# Tuning a nanobody against a DUF59 protein

The target was a DUF59 domain-containing protein from Bacteroidota: MIEPKSDIEKDILLALQQVFDPEIPVNIYELGLIYGLEVDKANNVLVTMTLTSPNCPAADQLVEDVKSAVEDVPKVADVDIKIVFEPEWSMKMMSEAALLELGML

The starting binder was a nanobody (VHH): QVQLQESGGGLVQAGGSLRLSCKASGIIDSFSKRTWYRQAPGKERELVALIFTRGFSDTVDSVKGRFTISRDNVQNTVYLEMNNLKPEDTAVYYCNAFTFEIKPHYWGQGTQVTVSS

A model of the two together, with the target as the first chain:
């Protein structure tokens, strides 16, 4: 799980918690899909994230939802989303809270 | 109230295949996650595969590539396709339904799978 290093990063991570995976009813932060968050001096944001599978049919909508959620954070300038598949996501990457909510603990 | 009925177990030679079925009766929308577990004699019950109503599915490493979970929402049934069976797959297989409502877990009574060498 990524931890925030600044107030703007904290606000961005809170915004990401409002975005839900289309197949697993958990927000994408608690699901462990966020691999990196970079904010430059001009408040341009790069979110590095993955998908639950490389063939997710709703991937384009999810990326748009992430971008929109981060763009709505005050002081954020441009937002880019980078999709990666390494390391491969697995259910072990979910937070304990998500695992408990899904009846897996 | 939800009831689960497993079927499709039996005796098969190593390398063979079986398809288990788990039919649910009751409210379909209360099933957010369907799961297969197994329990061999003298061992604890272990997860085998799971599938969410919206499509995500996974299997544990020991059966990956051999077992496939799928669902038929019209028949309210979840399947476990078991291929290239090994003697260590011998167990009672249980299906489970997990809901986000008042009673979170429902269990079937189990179906025996026996793989002979």
């Amino acid at each position: 799980m990524i931890e925030p290093k600044s107030d703007i990063e904290k606000d961005i991570l809170l915004a990401l918690q409002q975005v839900f995976d289309p197949e697993i009813p958990v927000n994408i932060y608690e699901l462990g899909l966020i691999y990196g968050l970079e904010v430059d001096k001009a408040n341009n944001v790069l979110v590095t994230m993955t998908l639950t599978s490389p063939n997710c049919p709703a991937a384009d909508q999810l990326v748009e939802d992430v971008k929109s959620a981060v763009e709505d954070v005050p002081k954020v300038a441009d937002v880019d989303i980078k999709i990666v598949f390494e390391p491969e996501w697995s259910m072990k990457m979910m937070s304990e809270a998500a695992l408990l909510e899904l009846g897996m603990l | 109230q939800v009831q689960l009925q497993e079927s499709g177990g039996g005796l098969v030679q190593a390398g063979g295949s079986l398809r288990l079925s788990c039919k649910a009766s009751g409210i379909i929308d209360s099933f957010s996650k369907r799961t297969w577990y197994r329990q061999a004699p003298g061992k604890e019950r272990e997860l085998v595969a799971l599938i969410f109503t919206r499509g995500f599915s996974d299997t544990v490493d020991s059966v990956k590539g051999r077992f496939t979970i799928s669902r038929d929402n019209v028949q309210n049934t979840v399947y476990l396709e078991m291929n290239n069976l090994k003697p260590e797959d011998t167990a009672v297989y249980y299906c489970n339904a997990f809901t986000f409502e008042i009673k979170p877990h429902y269990w079937g009574q189990g179906t025996q799978v026996t793989v002979s060498s």

Residues are numbered sequentially along each chain, not by an antibody scheme. All structures and binding effects here came from prediction, not from experiments.

At the outset, the binder's CDR2 lay across target E23, I24, P25, T52, W89 and M91, while CDR3 reached P25 and the target's C-terminal stretch, E101 to G103. Each mutant was built on and compared with the best design so far, the working design.

## CDR2 and the target's C-terminal stretch

Relative to the starting design, F56Y/D58E probably bound far worse. Binder F56 had rested against target E23, I24, T52, W89 and M91, while binder D58 grazed M91. The mutant had no reliable pose, and either the added hydroxyl or the longer acid could have been responsible.

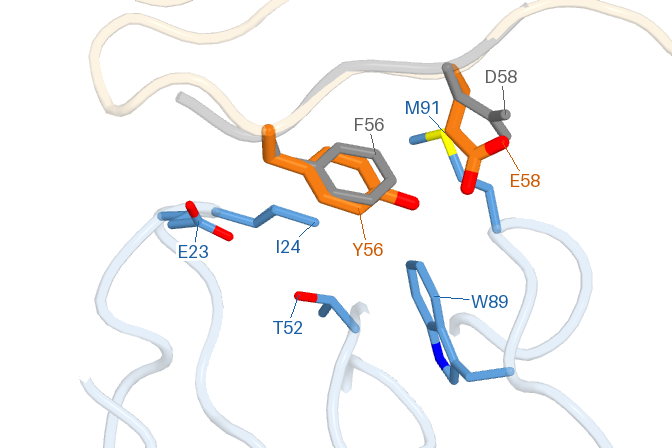
F56Y/D58E laid onto the earlier pose near target E23, I24, T52, W89 and M91, with old side chains gray, new ones orange and target residues blue. The close-ups each come from a single predicted structure, whose polar contacts are dashed; the text follows the consensus of the predictions, so the two can differ.

The predicted consequence of H105S was weakened binding. This CDR3 histidine had only brushed target G103, yet serine left the placement uncertain. So faint a contact does not explain the loss.

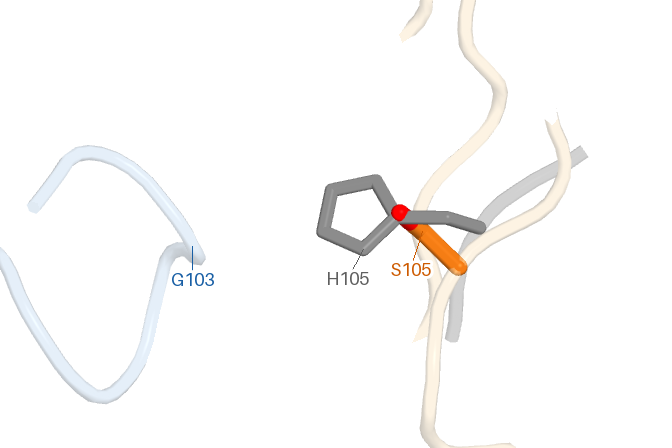
H105S beside target G103.

The K33L/R54N mutant showed better predicted binding and became the working design. In CDR1, K33 had hydrogen-bonded to the backbone of target L102; leucine instead lay against target M104, a natural hydrophobic partner. In CDR2, R54 had leaned on target E23, whereas the shorter asparagine hydrogen-bonded to target D21 and, through a backbone bond, to T52.

The pose shifted too, bringing binder L47 onto target M91 and binder L50 onto target W89 and M104, while binder F56 left E23 and I24. Neither mutation can take the credit alone.

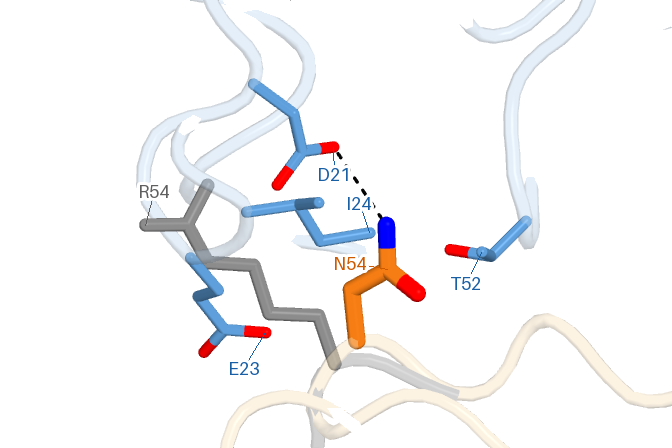
R54N near target D21, E23, I24 and T52, with the old binder laid onto the new pose.

## CDR1 and the surface around target W89

Calculations indicated that F31R/S57T strongly disfavored complex formation. Binder F31 had no consistent contact, and binder S57 only skimmed target W89. No dependable pose emerged, and these sparse contacts do not reveal why.

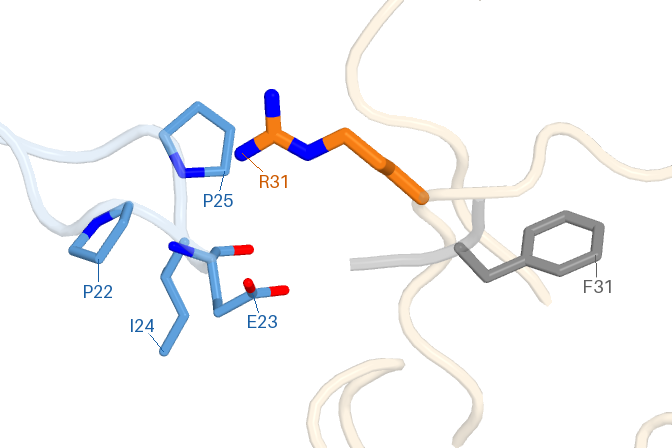
F31R near target P22, E23, I24 and P25.

F56Y alone produced much looser predicted binding than the working design. In the shifted pose, binder F56 nestled among target L33, T50, L51, T52 and W89; with tyrosine, the model could not settle on a placement. The hydroxyl may have lacked room or a polar partner in this largely hydrophobic pocket.

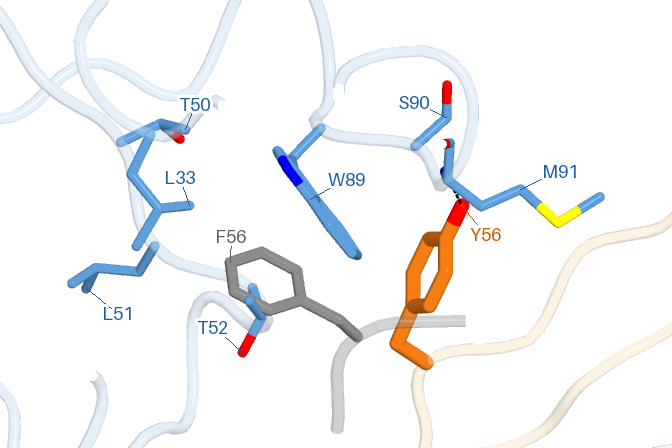
F56Y among target L33, T50, L51, T52, W89 and M91.

Relative to the working design, D29S probably bound about the same and was not kept. Neither side chain at this CDR1 position engaged the target steadily, so the charge apparently mattered little.

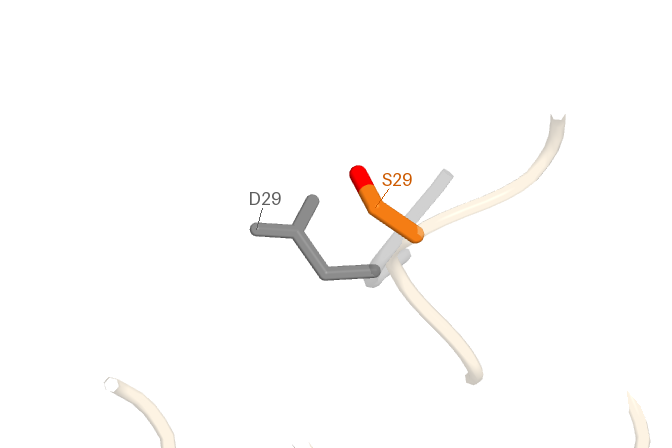
D29S, with no target residue close enough to draw.

The modelled consequence of S32R/D58Y was greatly weakened binding, with no trustworthy pose. Binder S32 had sat at the fringe of target E23 and P25. Binder D58 had hydrogen-bonded to target S90 and the backbone of M91, an arrangement a bulky tyrosine would struggle to copy, although the arginine may also have hurt.

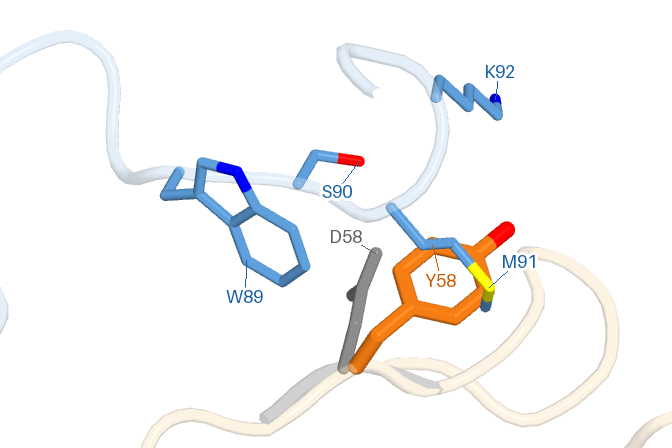
D58Y laid onto the earlier pose beside target W89, S90, M91 and K92.

## Around target E23, I24 and P25

The F52S/F100V mutant showed far poorer predicted binding. Binder F52 had spanned target I24, L31, W89, M94 and L102, while F100 in CDR3 covered target P25 and E101. Shrinking both rings plausibly removed too much hydrophobic surface, and no clear pose remained.

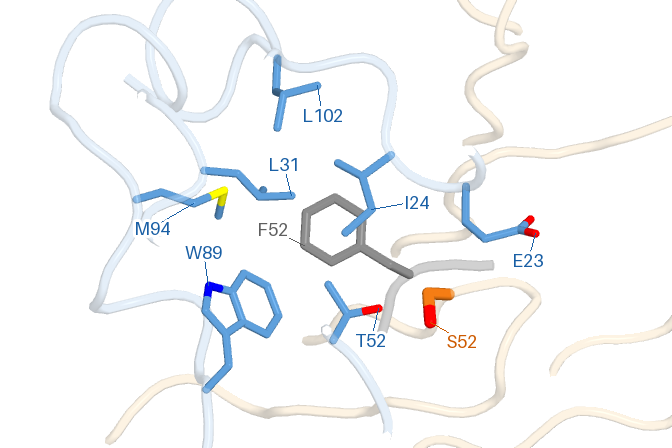
F52S facing target I24, L31, W89, M94 and L102.

Calculations indicated that F100L was roughly neutral toward complex formation, and it was not adopted. Leucine kept the contact with target P25 but gave up E101, while binder S32 moved against P25. An aromatic ring seemed unnecessary here, which casts more suspicion on F52S in the previous pair.

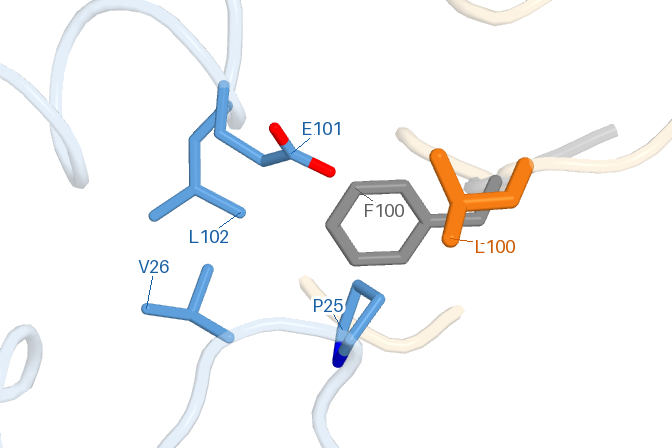
F100L near target P25, V26, E101 and L102.

F31R/P104E produced tighter predicted binding and became the working design. Binder R31 reached target E23, which the phenylalanine had not steadily touched. A positive side chain may suit that acidic loop, though the contact was packing rather than a salt bridge. Binder position 104 stayed off the target as either residue.

Elsewhere, binder F56 gained target L31 and binder F98 gained G103, while binder L50 and F52 withdrew from W89. The two mutations' contributions could not be separated, but the result makes S57T the likelier problem in F31R/S57T.

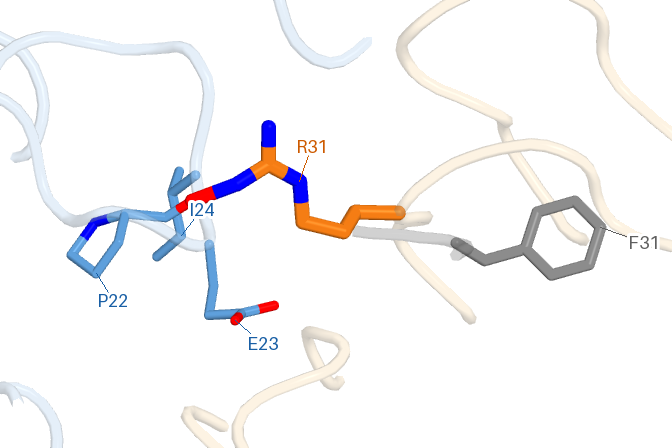
F31R beside target P22, E23 and I24.

## Along CDR2

Relative to this working design, F56Y probably bound far worse. Tyrosine kept target T52 and W89 but lost the phenylalanine's contacts with target L31 and L33. Binder N54 and D58 also lost their hydrogen bonds to target D21 and S90, suggesting that a poor fit here unsettled the whole loop.

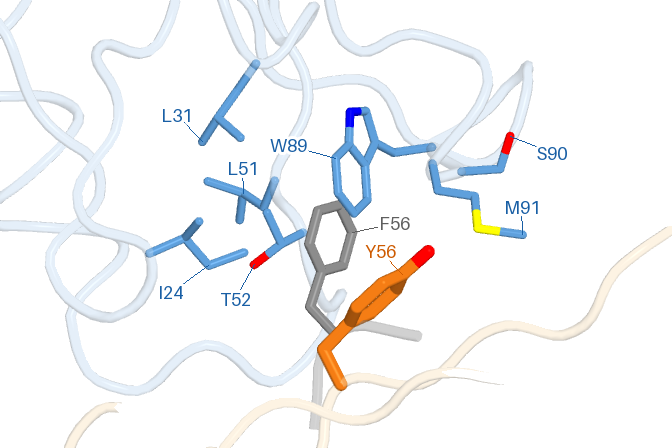
F56Y near target I24, L31, L51, T52 and W89.

The predicted consequence of T53P was strengthened binding, and the proline was carried forward. Binder T53 had hardly reached target E23; proline sat against it, while binder R31 let go. Because proline restricts the backbone, it may also have held CDR2 in a shape suited to the target.

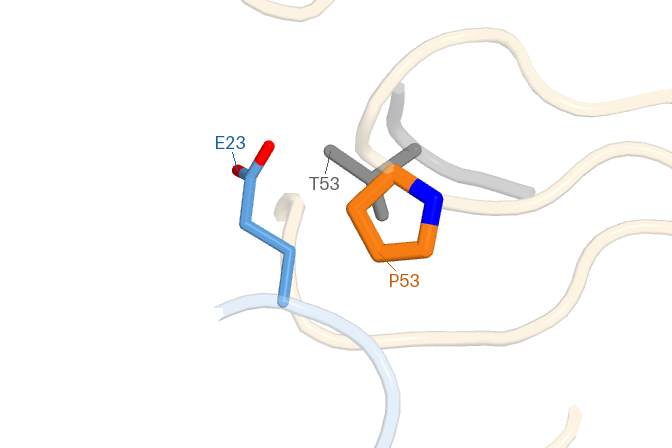
T53P next to target E23.

The L50W/F56L mutant showed much poorer predicted binding. Tryptophan met the same target residues as binder L50 had, M91 and M104, while leucine at 56 retained only W89. New contacts formed toward the target's C-terminus, but binder L47, P53 and N54 lost theirs with target M91, E23 and T52, respectively. An underfilled pocket or crowding by tryptophan could account for this.

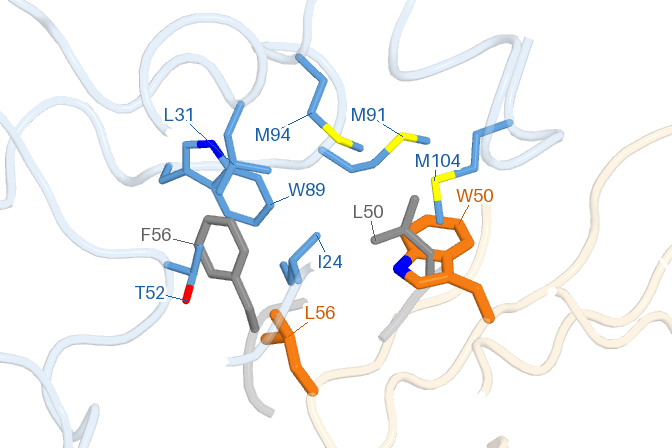
L50W/F56L near target L31, T52, W89, M91 and M104.

Calculations indicated that D58M strongly disfavored complex formation, leaving no credible pose. Methionine is hydrophobic like neighboring target M91, but it cannot reproduce the aspartate's hydrogen bonds to that residue's backbone and to target S90. This single mutation suggests that those bonds were an anchor.

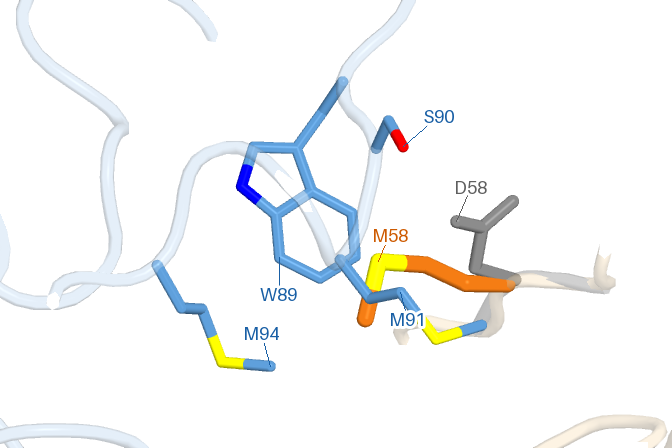
D58M laid onto the earlier pose near target W89, S90, M91 and M94.

T59W produced far looser predicted binding. Both threonine and tryptophan made only glancing contact with target M91, but in the mutant, binder F56 lost target L31 and L33. The added bulk may have nudged CDR2 and partly unseated that ring.

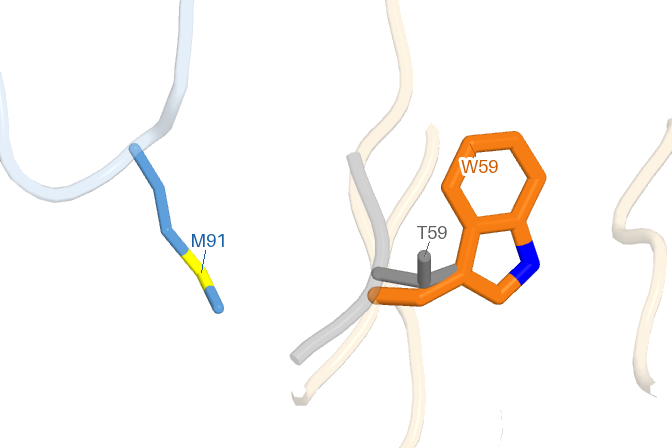
T59W beside target M91.

## The aromatic positions of CDR2 and CDR3

Relative to the working design, F56R/F100L probably bound far worse. Arginine touched target T52 and W89 but lost target L31 and L33, and binder P53 came off target E23. Leucine at 100 still met target P25. Since F100L had been neutral on an earlier design, a charge in the hydrophobic pocket was the likelier cause.

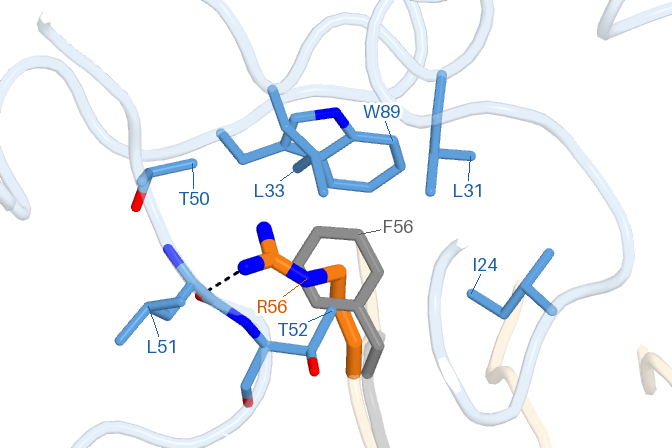
F56R among target I24, L31, L33, T52 and W89.

The computed consequence of F98R/F100L was sharply weakened binding. Binder F98 had lain against target L102 and G103. Arginine kept L102 and formed both a salt bridge with target E101 and a hydrogen bond to its backbone, while leucine at 100 again held P25.

However, binder L33 traded target M104 for L102, binder H105 moved its hydrogen bond from G103 to L102, and binder N54 lost its bond to target T52. The attractive new charge pair apparently did not pay for this rearrangement.

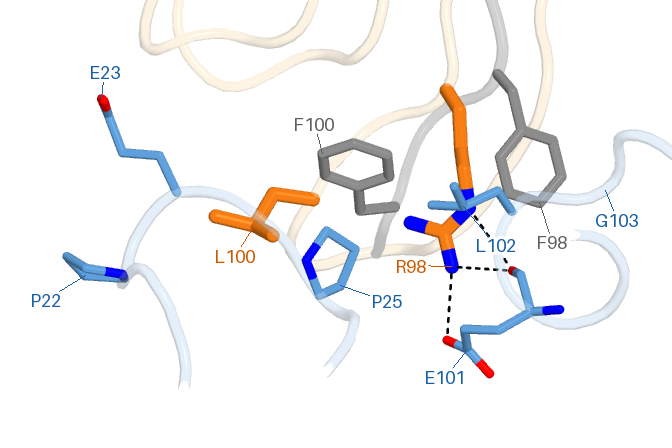
F98R/F100L near target P25, E101, L102 and G103.

The F56N mutant showed far poorer predicted binding. Asparagine gained a hydrogen bond to the backbone of target T52 and still touched W89, but abandoned target L31 and L33. Binder P53 and N54 slipped off target E23, and binder D58 lost its bond to S90. A polar contact seemed a poor substitute for filling the pocket.

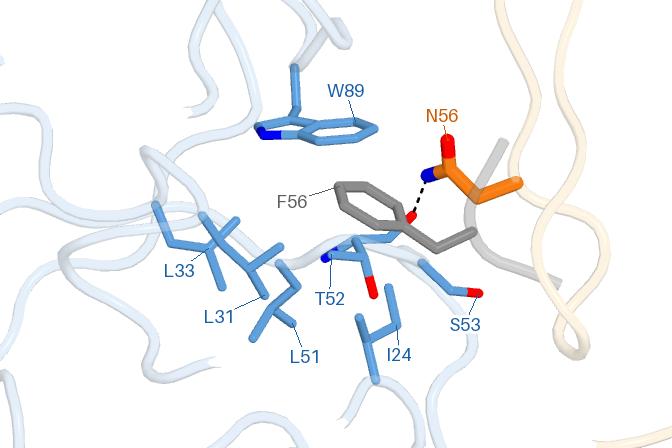
F56N near target L31, L33, L51, T52 and W89.

## The whole interface

The best design carried F31R/K33L/T53P/R54N/P104E. It had a confidently modelled interface and was predicted to bind far better than the starting nanobody.

Its sequence was: QVQLQESGGGLVQAGGSLRLSCKASGIIDSRSLRTWYRQAPGKERELVALIFPNGFSDTVDSVKGRFTISRDNVQNTVYLEMNNLKPEDTAVYYCNAFTFEIKEHYWGQGTQVTVSS

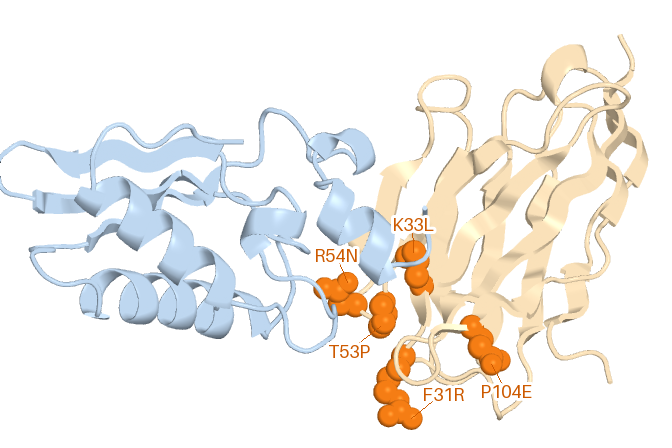
The final complex, with the target pale blue, the binder pale orange and the side chains that differ from the start as orange spheres.

## What this target wants

The predictions favor phenylalanine at binder position 56, seated against target L31, L33, T52 and W89. They also favor hydrophobic side chains across the neighboring surface: binder F52 on target I24 and L102, binder L33, L47 and L50 over target M91 and M104, and binder F98 on target L102 and G103. At binder position 100, either phenylalanine or leucine can cover target P25.

Around that core, the predictions favor short polar side chains: binder N54 bonding to target D21 and T52, and binder D58 to target S90 and the M91 backbone. Proline suits binder position 53, against target E23, and binder H105 holds the backbone of target G103. The final model also has salt bridges from binder D61 to target K92 and binder K103 to target E101, though neither was probed by mutation.

The models argue against putting a hydroxyl, a charge or a smaller side chain at binder position 56, replacing D58, shrinking H105 to serine or adding tryptophan at 59. A new hydrogen bond or salt bridge was no guarantee of better predicted binding when it came at the cost of hydrophobic packing.